The target is a bacterial polymerase beta nucleotidyltransferase domain-containing protein.

Target sequence: MPGKLLKEAKLKKQILKIIFRHIPKETCTIFLFGSLAQNKAYPSSDIDIGIVRDQALKNSLLVKIKQELEQVKTLRDIDVVDFSSIQDKDFLKIALKEVKIWHQTSRSRLDLNNLKKLIAG

Starting nanobody, numbered sequentially along its chain: QVQLVESGGGLVQVGGSLRLSCVVSGSVSNLNLIGWYRQAPGKRREMVADILTKSVIYYAGSVKGRFTISRDNAKKTSYLQMNNVKPEDTGVYYCRLNPPDLYWGQGTQVTVSS

The two are predicted to dock like this:
């Protein structure tokens, strides 16, 4: 499905550009989760984006990112979740079972791999 | 600063339907994980449904296919639609919000009668 791949790649680029306007890319890991990450998506399925950093995002910054993402022209709703602030290990096991990394940095001490290890402990 | 208020509980006949609401108020401008939990007398509080995004939802096996969780972020509200209720659905239903901290509502009683 060549047209679908190009559309998703362009959308990924737009979303990352918006996020990186507010968050230095060397300080965060960005990943896809939910139905799109599990290959269970419909054409109108949400785009569920997870963010992991050493520190949780300020709420005002997360709101700005969400507002700017509403301007992306797509039929899909875009949801952004700050996983650095979630404490519920049982939920995290379910949510992080299958993810697709969009951007990963080694500078964050609380990256996706470290988060998965904390859940397993 | 953050309060969760459940409503919509009451008496419902077996096989009937009931819709619970959880309104979040206070200095929270973003709702991440909202959950519904229930507690029958003498039992531990158990998860019923969790919703993280419109499409990332988890149900307890005992309610899957019968209950539907949803959210309206503009109203800071979560809904639990309970259909085809059974006697074992009787209990106090609590709304939970996490993060940044773990917040619970006061609970709303659901009683299923024959």
């Amino acid at each position: 499905m060549p047209g679908k791949l190009l559309k998703e790649a362009k959308l990924k680029k737009q979303i990352l550009k918006i996020i990186f306007r507010h968050i230095p890319k060397e300080t965060c890991t960005i990943f896809l989760f939910g139905s799109l990450a599990q290959n269970k998506a419909y054409p109108s399925s949400d785009i569920d984006i997870g963010i992991v950093r050493d520190q949780a995002l300020k709420n005002s910054l997360l709101v700005k990112i969400k507002q700017e993402l509403e301007q992306v022209k797509t039929l899909r709703d875009i949801d952004v979740v700050d996983f650095s602030s979630i404490q519920d290990k049982d939920f995290l096991k379910i949510a992080l079972k299958e993810v697709k990394i969009w951007h990963q940095t080694s500078r964050s001490r609380l990256d996706l791999n470290n988060l998965k290890k904390l859940i397993a402990g | 600063q953050v309060q969760l208020v459940e409503s919509g509980g009451g008496l419902v006949q077996v096989g009937g339907s009931l819709r619970l609401s959880c309104v979040v108020s206070g200095s929270v401008s973003n709702l991440n994980l909202i959950g519904w939990y229930r507690q029958a007398p003498g039992k531990r509080r158990e998860m019923v449904a969790d919703i993280l995004t419109k499409s990332v939802i988890y149900y307890a096996g005992s309610v899957k296919g019968r209950f539907t969780i949803s959210r309206d972020n503009a109203k800071k509200t979560s809904y639990l639609q309970m259909n085809n209720v059974k006697p074992e659905d009787t209990g106090v239903y609590y709304c939970r919000l996490n993060p940044p901290d773990l917040y619970w509502g006061q609970g709303t009683q659901v009683t299923v009668s024959s």

All structures and binding effects here are computed rather than measured, so they may be mistaken.

## Trial 1: Positions 30 and 52

What does the binder double swap Asn30→Thr/Leu52→Gly do to target engagement?

Prediction: Probably weaker engagement. Glycine strips a hydrophobic side chain from CDR2, but neither design docks reliably enough to show a lost contact. The parent, meaning the best design so far, is still the starting nanobody.

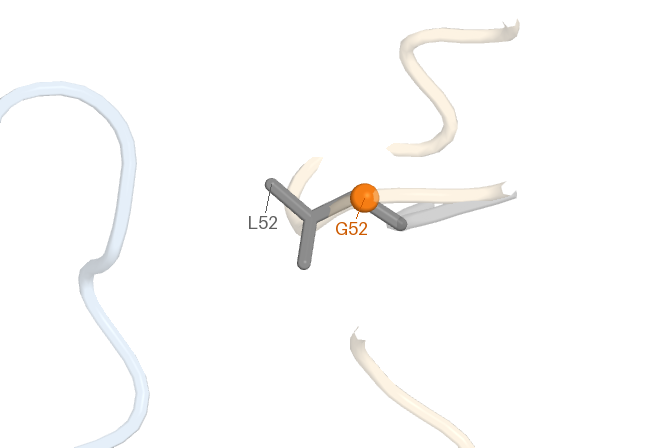
Leu52→Gly with the old binder laid onto the new pose, old side chain gray and new residue orange; target residues, blue in close-ups, are too distant to draw. Dashes in these pictures mark polar contacts in a single prediction; the text goes by what most predictions agree on, which may be fewer bonds.

## Trial 2: Positions 53 and 96

Tighter or looser binding after Thr53→Asp/Arg96→Lys?

Prediction: Looser. CDR2 gains a negative charge while CDR3 exchanges one positive side chain for another. With no trustworthy pose, the cause stays open.

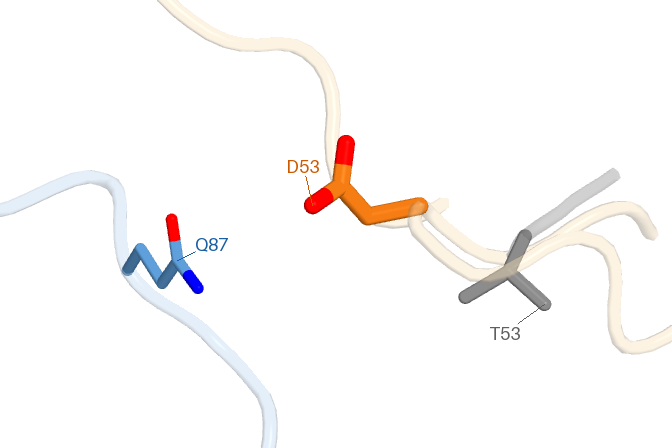
Thr53→Asp near target Gln87, with the old binder overlaid on the new pose.

## Trial 3: Positions 29 and 99

Does Ser29→Gly/Pro99→Arg leave the target bound more firmly than the parent does?

Prediction: No, less firmly. Adding glycine and removing proline can both loosen a loop, but the docking is too uncertain to explain the result.

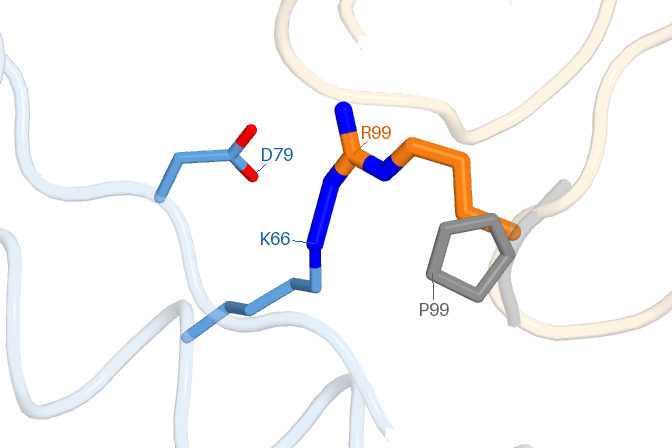
Pro99→Arg near target Lys66 and Asp79, with the old binder overlaid on the new pose.

## Trial 4: Position 55

Does Ser55→His improve recognition of the target?

Prediction: No, recognition worsens. A small CDR2 hydroxyl gives way to a ring. Size may matter here, though neither design has a dependable pose to check.

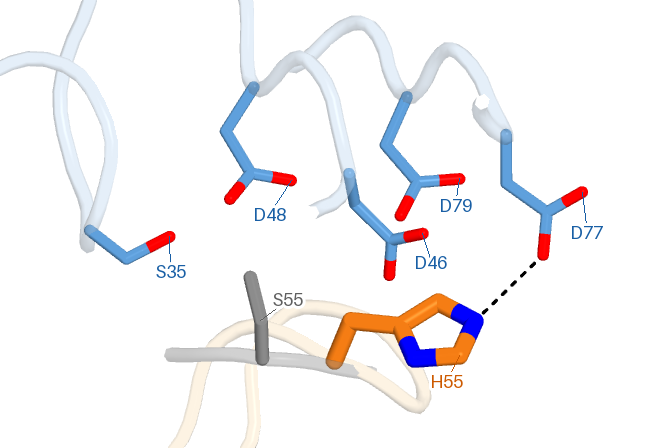
Ser55→His with target Ser35, Asp46, Asp48, Asp77 and Asp79.

## Trial 5: Positions 33 and 52

How does Leu33→Asn/Leu52→Tyr affect target engagement?

Prediction: It probably weakens. Two binder leucines become more polar, which could cost hydrophobic packing, but the binder's placement remains unresolved.

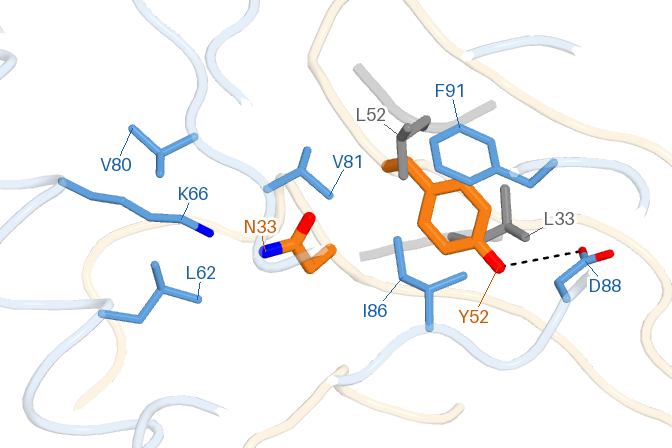
Leu33→Asn/Leu52→Tyr among target residues including Val81, Ile86, Asp88 and Phe91.

## Trial 6: Positions 53, 54 and 99

Is binding tighter or looser with Thr53→Ser/Lys54→Tyr/Pro99→Ser?

Prediction: Looser. CDR2 loses a methyl group and a positive charge, and CDR3 loses a rigid proline. No reliable contacts account for the decline, and the starting design remains the parent.

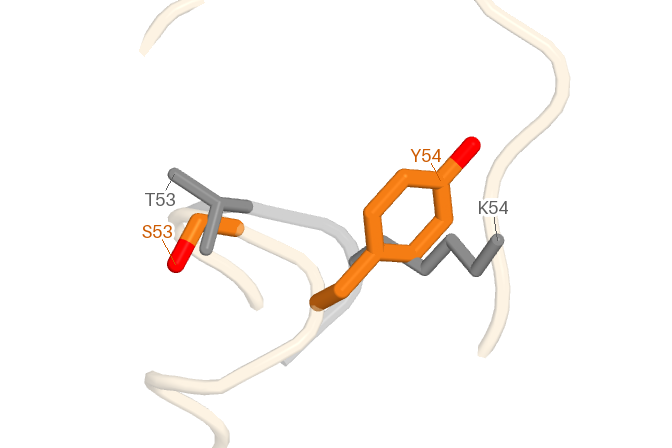
Thr53→Ser/Lys54→Tyr with the old binder overlaid on the new pose and no target residue within drawing range.

## Trial 7: Positions 28 and 99

Is the target held more firmly after Val28→Ile/Pro99→Gln?

Prediction: Yes, more firmly. A credible pose now emerges, although the new residues' contacts hardly explain it: binder Ile28 has no consistent partner on the target, and Gln99 only grazes target Ser85. An indirect effect on loop shape is possible, from either swap or both. The pair carries forward as the new parent.

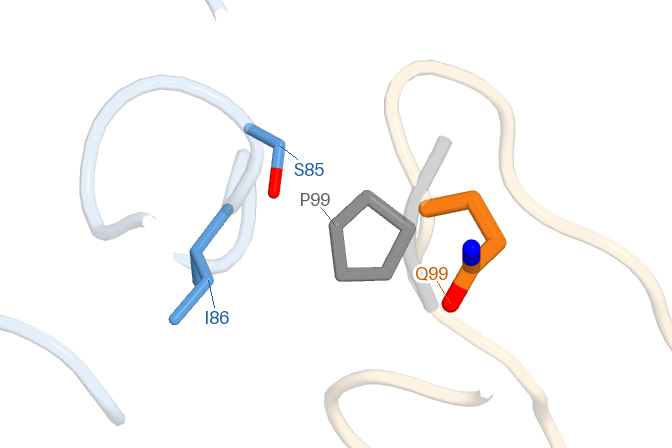
Pro99→Gln with target Ser85 and Ile86.

## Trial 8: Positions 52, 58 and 100

Does Leu52→Phe/Tyr58→Lys/Pro100→Phe give better recognition of the target?

Prediction: No, recognition declines. In the parent, Leu52 nestles against a hydrophobic target patch of Phe33, Val81, Phe83, Ile86 and Phe91. Binder Tyr58 lies against target Phe91 and Ile94, while binder Pro100 rests on target Ser85 and hydrogen-bonds through its backbone to Gln87.

The variant no longer docks convincingly. Phenylalanine may fit the patch less well than leucine, but any of the three swaps could be responsible.

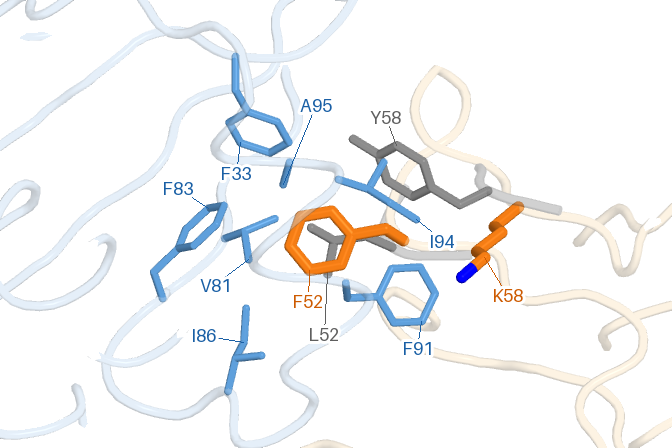
Leu52→Phe/Tyr58→Lys among target residues including Phe33, Val81, Phe83, Phe91 and Ile94.

## Trial 9: Position 55

What is the consequence of Ser55→Ala for target engagement?

Prediction: Probably much weaker engagement. The parent's Ser55 hydrogen-bonds to target Asp48, and with alanine the pose becomes uncertain. Since this swap removes only the hydroxyl, it suggests that the bond to the carboxylate is an important anchor.

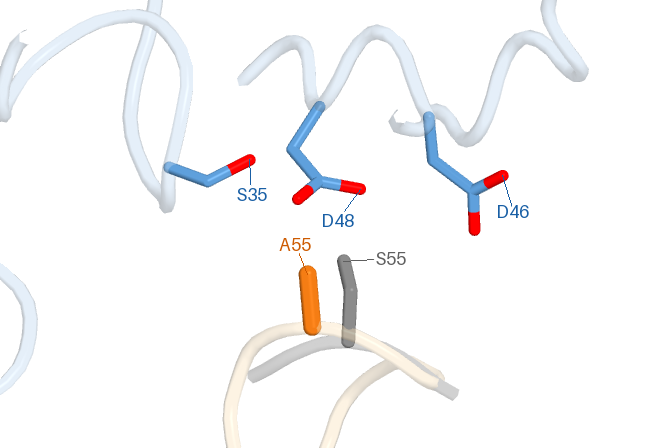
Ser55→Ala with target Ser35, Asp46 and Asp48.

## Trial 10: Positions 52 and 96

Does Leu52→Met/Arg96→Pro tighten or loosen binding?

Prediction: It loosens binding greatly. The parent's Leu52 sits on the hydrophobic patch and its Arg96 forms a salt bridge with target Asp88, whereas the variant has no reliable placement. Methionine is hydrophobic but more flexible than leucine, and proline removes the charge while constraining the backbone. Either change could do harm.

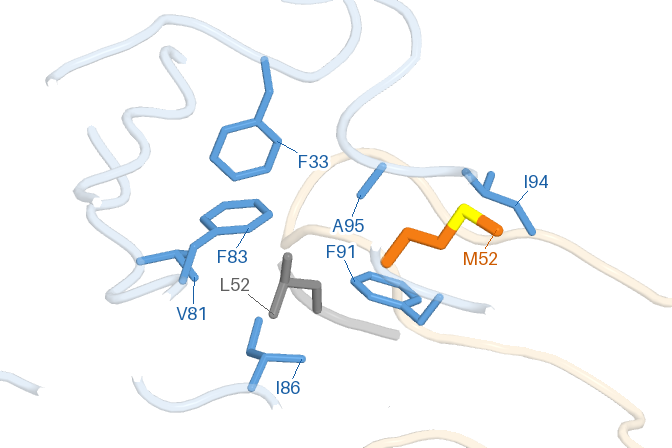
Leu52→Met laid onto the parent's pose, with target residues including Phe33, Val81, Phe83, Ile86 and Phe91.

## Trial 11: Positions 53 and 96

With Thr53→Arg/Arg96→Tyr, does the binder hold the target more firmly than the parent does?

Prediction: No, far less firmly. Binder Thr53 touches target Phe33 and Asp79 and hydrogen-bonds to Asp48. Arginine might seem suited to those acids, but it may be too long for the spot. Tyrosine at 96 also gives up the salt bridge to target Asp88, and with no clear pose for the variant, the two effects cannot be separated.

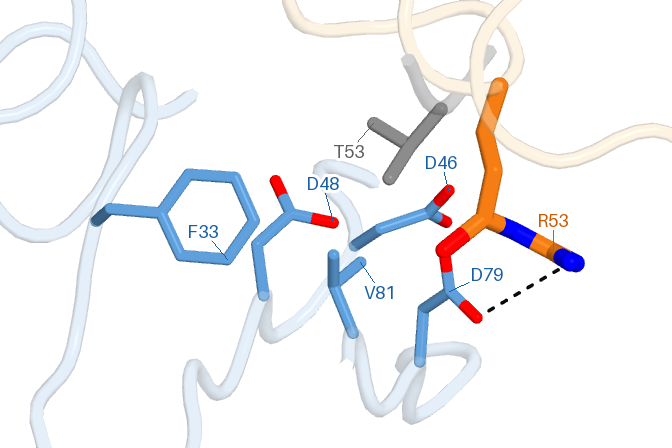
Thr53→Arg with target Phe33, Asp46, Asp48, Asp79 and Val81.

## Trial 12: Positions 32 and 55

Is the target better recognized after Asn32→Gln/Ser55→Tyr?

Prediction: No, recognition worsens sharply. The parent hydrogen-bonds from Asn32 to target Ser85 and from Ser55 to target Asp48; the variant cannot be placed with confidence. Tyrosine keeps a hydroxyl but carries it at the end of a bulky ring. That fits a need for a small donor at 55, though the longer glutamine may contribute too.

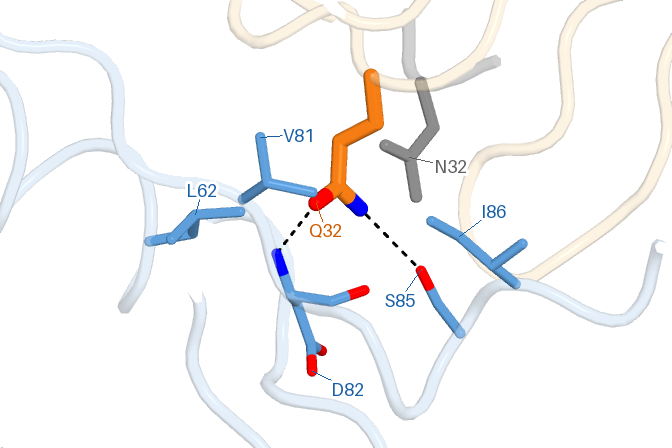
Asn32→Gln with target Leu62, Val81, Asp82, Ser85 and Ile86.

## Trial 13: Position 100

What happens to target engagement with Pro100→Asn?

Prediction: It probably strengthens. Binder Asn100 keeps proline's contact with target Ser85 and its backbone hydrogen bond to target Gln87, then adds a backbone-to-backbone bond with Ser85. Proline has no backbone NH to donate, so the gain may come from freeing the main chain more than from asparagine itself.

Elsewhere, target Ile86 touches binder Asn32 instead of Leu52, and binder Val56 meets target Asp48. The swap joins the parent.

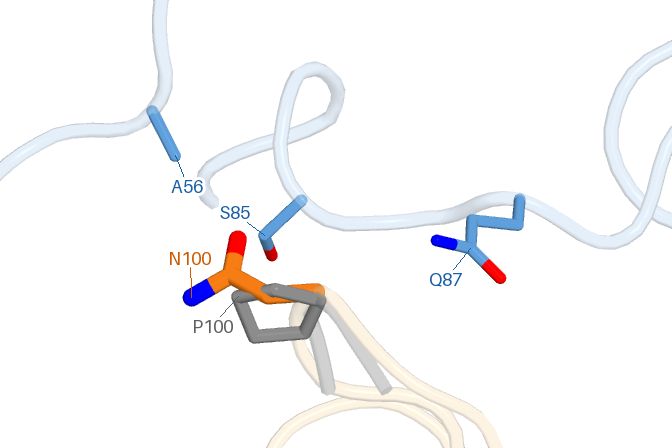
Pro100→Asn with target Ala56, Ser85 and Gln87.

## Trial 14: Positions 29, 58 and 101

Tighter or looser binding after Ser29→Leu/Tyr58→Arg/Asp101→Gly?

Prediction: Tighter. Where binder Ser29 only brushes target Asn59, Leu29 bonds to it through the backbone and leans on target Ser60 and Val63. Binder Arg58 preserves tyrosine's packing against target Phe91 and Ile94 and adds a salt bridge to Asp88, a plausible fit for a long side chain with a charged tip. Binder Gly101 turns a glancing contact with target Gln87 into a backbone hydrogen bond.

Other contacts shift too. Binder Leu52 regains target Ile86, binder Ser55 trades a bond to target Asp46 for one to the Ser35 backbone, and binder Asn100 loses its bond to target Gln87. No single swap can claim the gain, and all three carry forward.

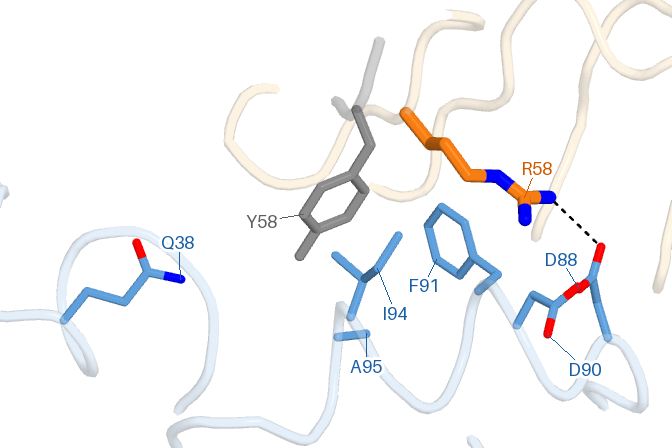
Tyr58→Arg among target residues including Asp88, Asp90, Phe91 and Ile94.

## Trial 15: Positions 50 and 55

Does Asp50→Ser/Ser55→Ile leave the target more firmly bound?

Prediction: No, much less firmly. Serine at binder position 50 still touches target Phe91 and removes a negative charge close to target Asp88, which looks helpful. However, binder Ile55 merely rests against target Ser35, without serine's hydrogen bonds to that residue's backbone and to Asp48.

Binder Thr53 also loses its bond to target Asp48, and binder Arg58 its salt bridge. Given the alanine result, the missing hydroxyl at 55 is the likelier culprit, but Asp50→Ser is not tested alone.

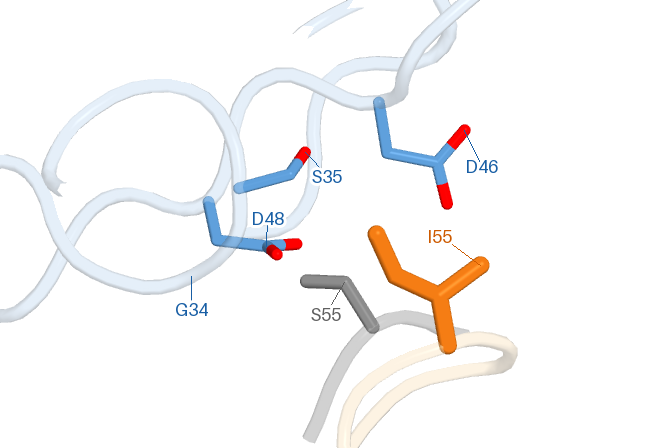
Ser55→Ile with target Gly34, Ser35, Asp46 and Asp48.

## Trial 16: Position 98

Does Asn98→Gly bring improved recognition of the target?

Prediction: No, recognition is far worse. Binder Asn98 sits against target Ile86 and hydrogen-bonds to the Gln87 side chain and the backbones of Gln87 and Asp88. Glycine manages only a faint touch on target Ser85.

The losses reach CDR1, where Leu29 drops its bond to target Asn59 and Asn32 drops its bonds to target Asp82 and Ser85. The amide at 98 therefore seems to help seat the whole binder.

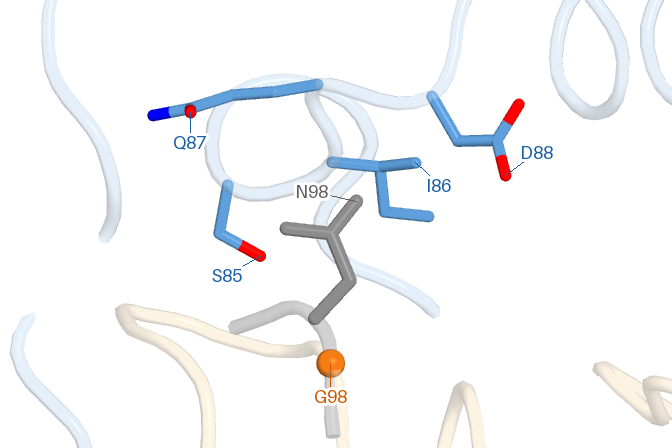
Asn98→Gly with target Ser85, Ile86, Gln87 and Asp88.

## Trial 17: Positions 27 and 98

How does target engagement respond to Ser27→Thr/Asn98→Leu?

Prediction: It probably weakens a great deal. Binder position 27 loses only a marginal contact with target Asn59. Leu98 is about asparagine's size, but its side chain cannot hydrogen-bond and it just skims target Gln87.

CDR1 contacts again fall away, and a new salt bridge from binder Arg71 to target Asp79 does not compensate. Alongside the glycine result, this suggests that position 98 needs the amide's hydrogen bonds, which bulk cannot replace.

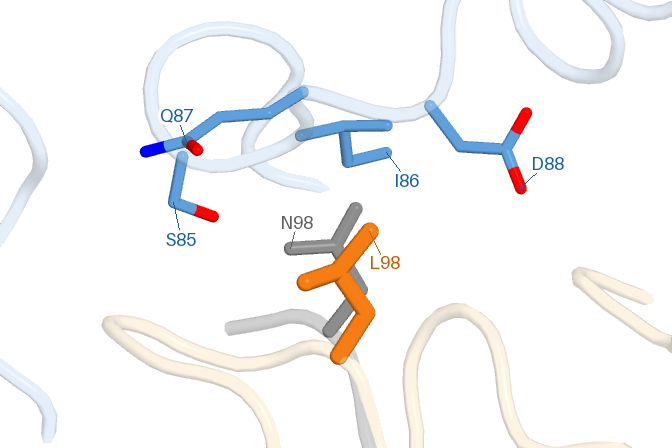
Asn98→Leu with target Ser85, Ile86, Gln87 and Asp88.

## Trial 18: Positions 32 and 102

Is binding tighter or looser with Asn32→Val/Leu102→Asp?

Prediction: Tighter. Binder Val32 stays against target Ile86 but gives up asparagine's hydrogen bonds to target Ser85 and the Asp82 backbone. Binder position 102 has no lasting target contact before or after.

Nearby, binder Leu33 and Arg96 gain packing against target Asp88, and binder Asn100 recovers its backbone bond to target Gln87, while binder Asn98 slips off target Ile86. Valine may suit its hydrophobic neighbor better, but an indirect effect of Asp102 is also possible. Both swaps are kept.

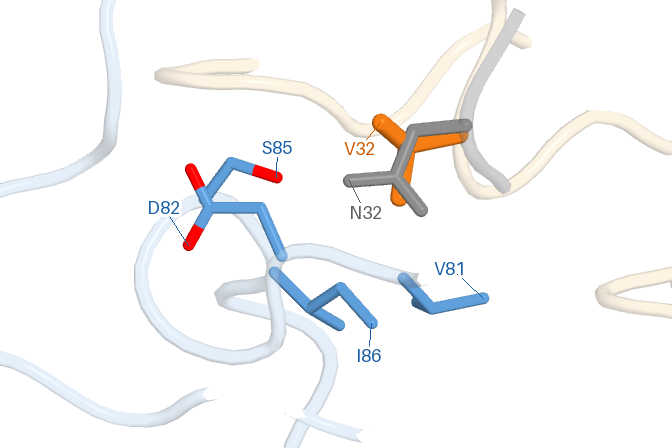
Asn32→Val with target Val81, Asp82, Ser85 and Ile86.

## What this target wants from a binder

The best design comes from trial 18 and carries Val28→Ile/Ser29→Leu/Asn32→Val/Tyr58→Arg/Pro99→Gln/Pro100→Asn/Asp101→Gly/Leu102→Asp. It is predicted to bind far better than the start, with a confidently modelled interface.

Final sequence: QVQLVESGGGLVQVGGSLRLSCVVSGSILNLVLIGWYRQAPGKRREMVADILTKSVIRYAGSVKGRFTISRDNAKKTSYLQMNNVKPEDTGVYYCRLNQNGDYWGQGTQVTVSS

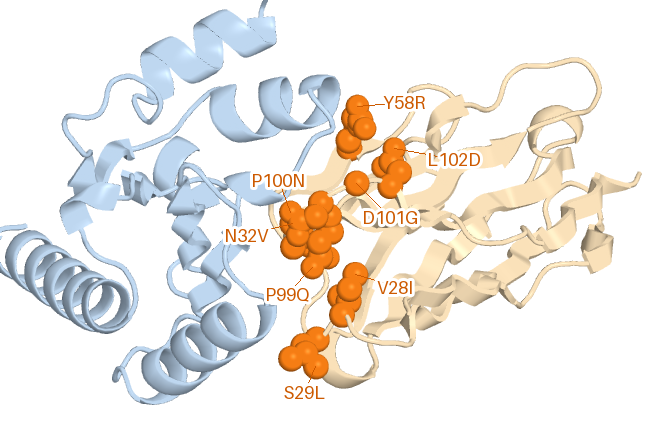
The final complex, with the target pale blue, the binder pale orange and side chains changed from the start as orange spheres.

The predictions favor a hydrophobic center surrounded by well-placed polar groups. Binder Leu52 covers target Phe33, Val81, Phe83, Ile86 and Phe91, supported by the binder's aliphatic Val32, Leu33 and Val56. Beside them, small hydroxyl side chains at binder 53 and 55 bond to target Asp48, and arginines at 58 and 96 pair with target Asp88.

Along the target's Ser85 to Asp88 stretch, the models prefer asparagine at binder 98, with backbone hydrogen bonds from Asn100 and Gly101. In CDR1, the backbones of Leu29 and Asn30 hold target Asn59.

The clearest things to avoid, each backed by a single swap, are removing the Ser55 hydroxyl, removing the Asn98 amide and returning to proline at 100. Every replacement tried for Leu52, Thr53 or Arg96 also comes with weaker predicted binding, though always alongside other swaps, so the case for keeping those three is less direct.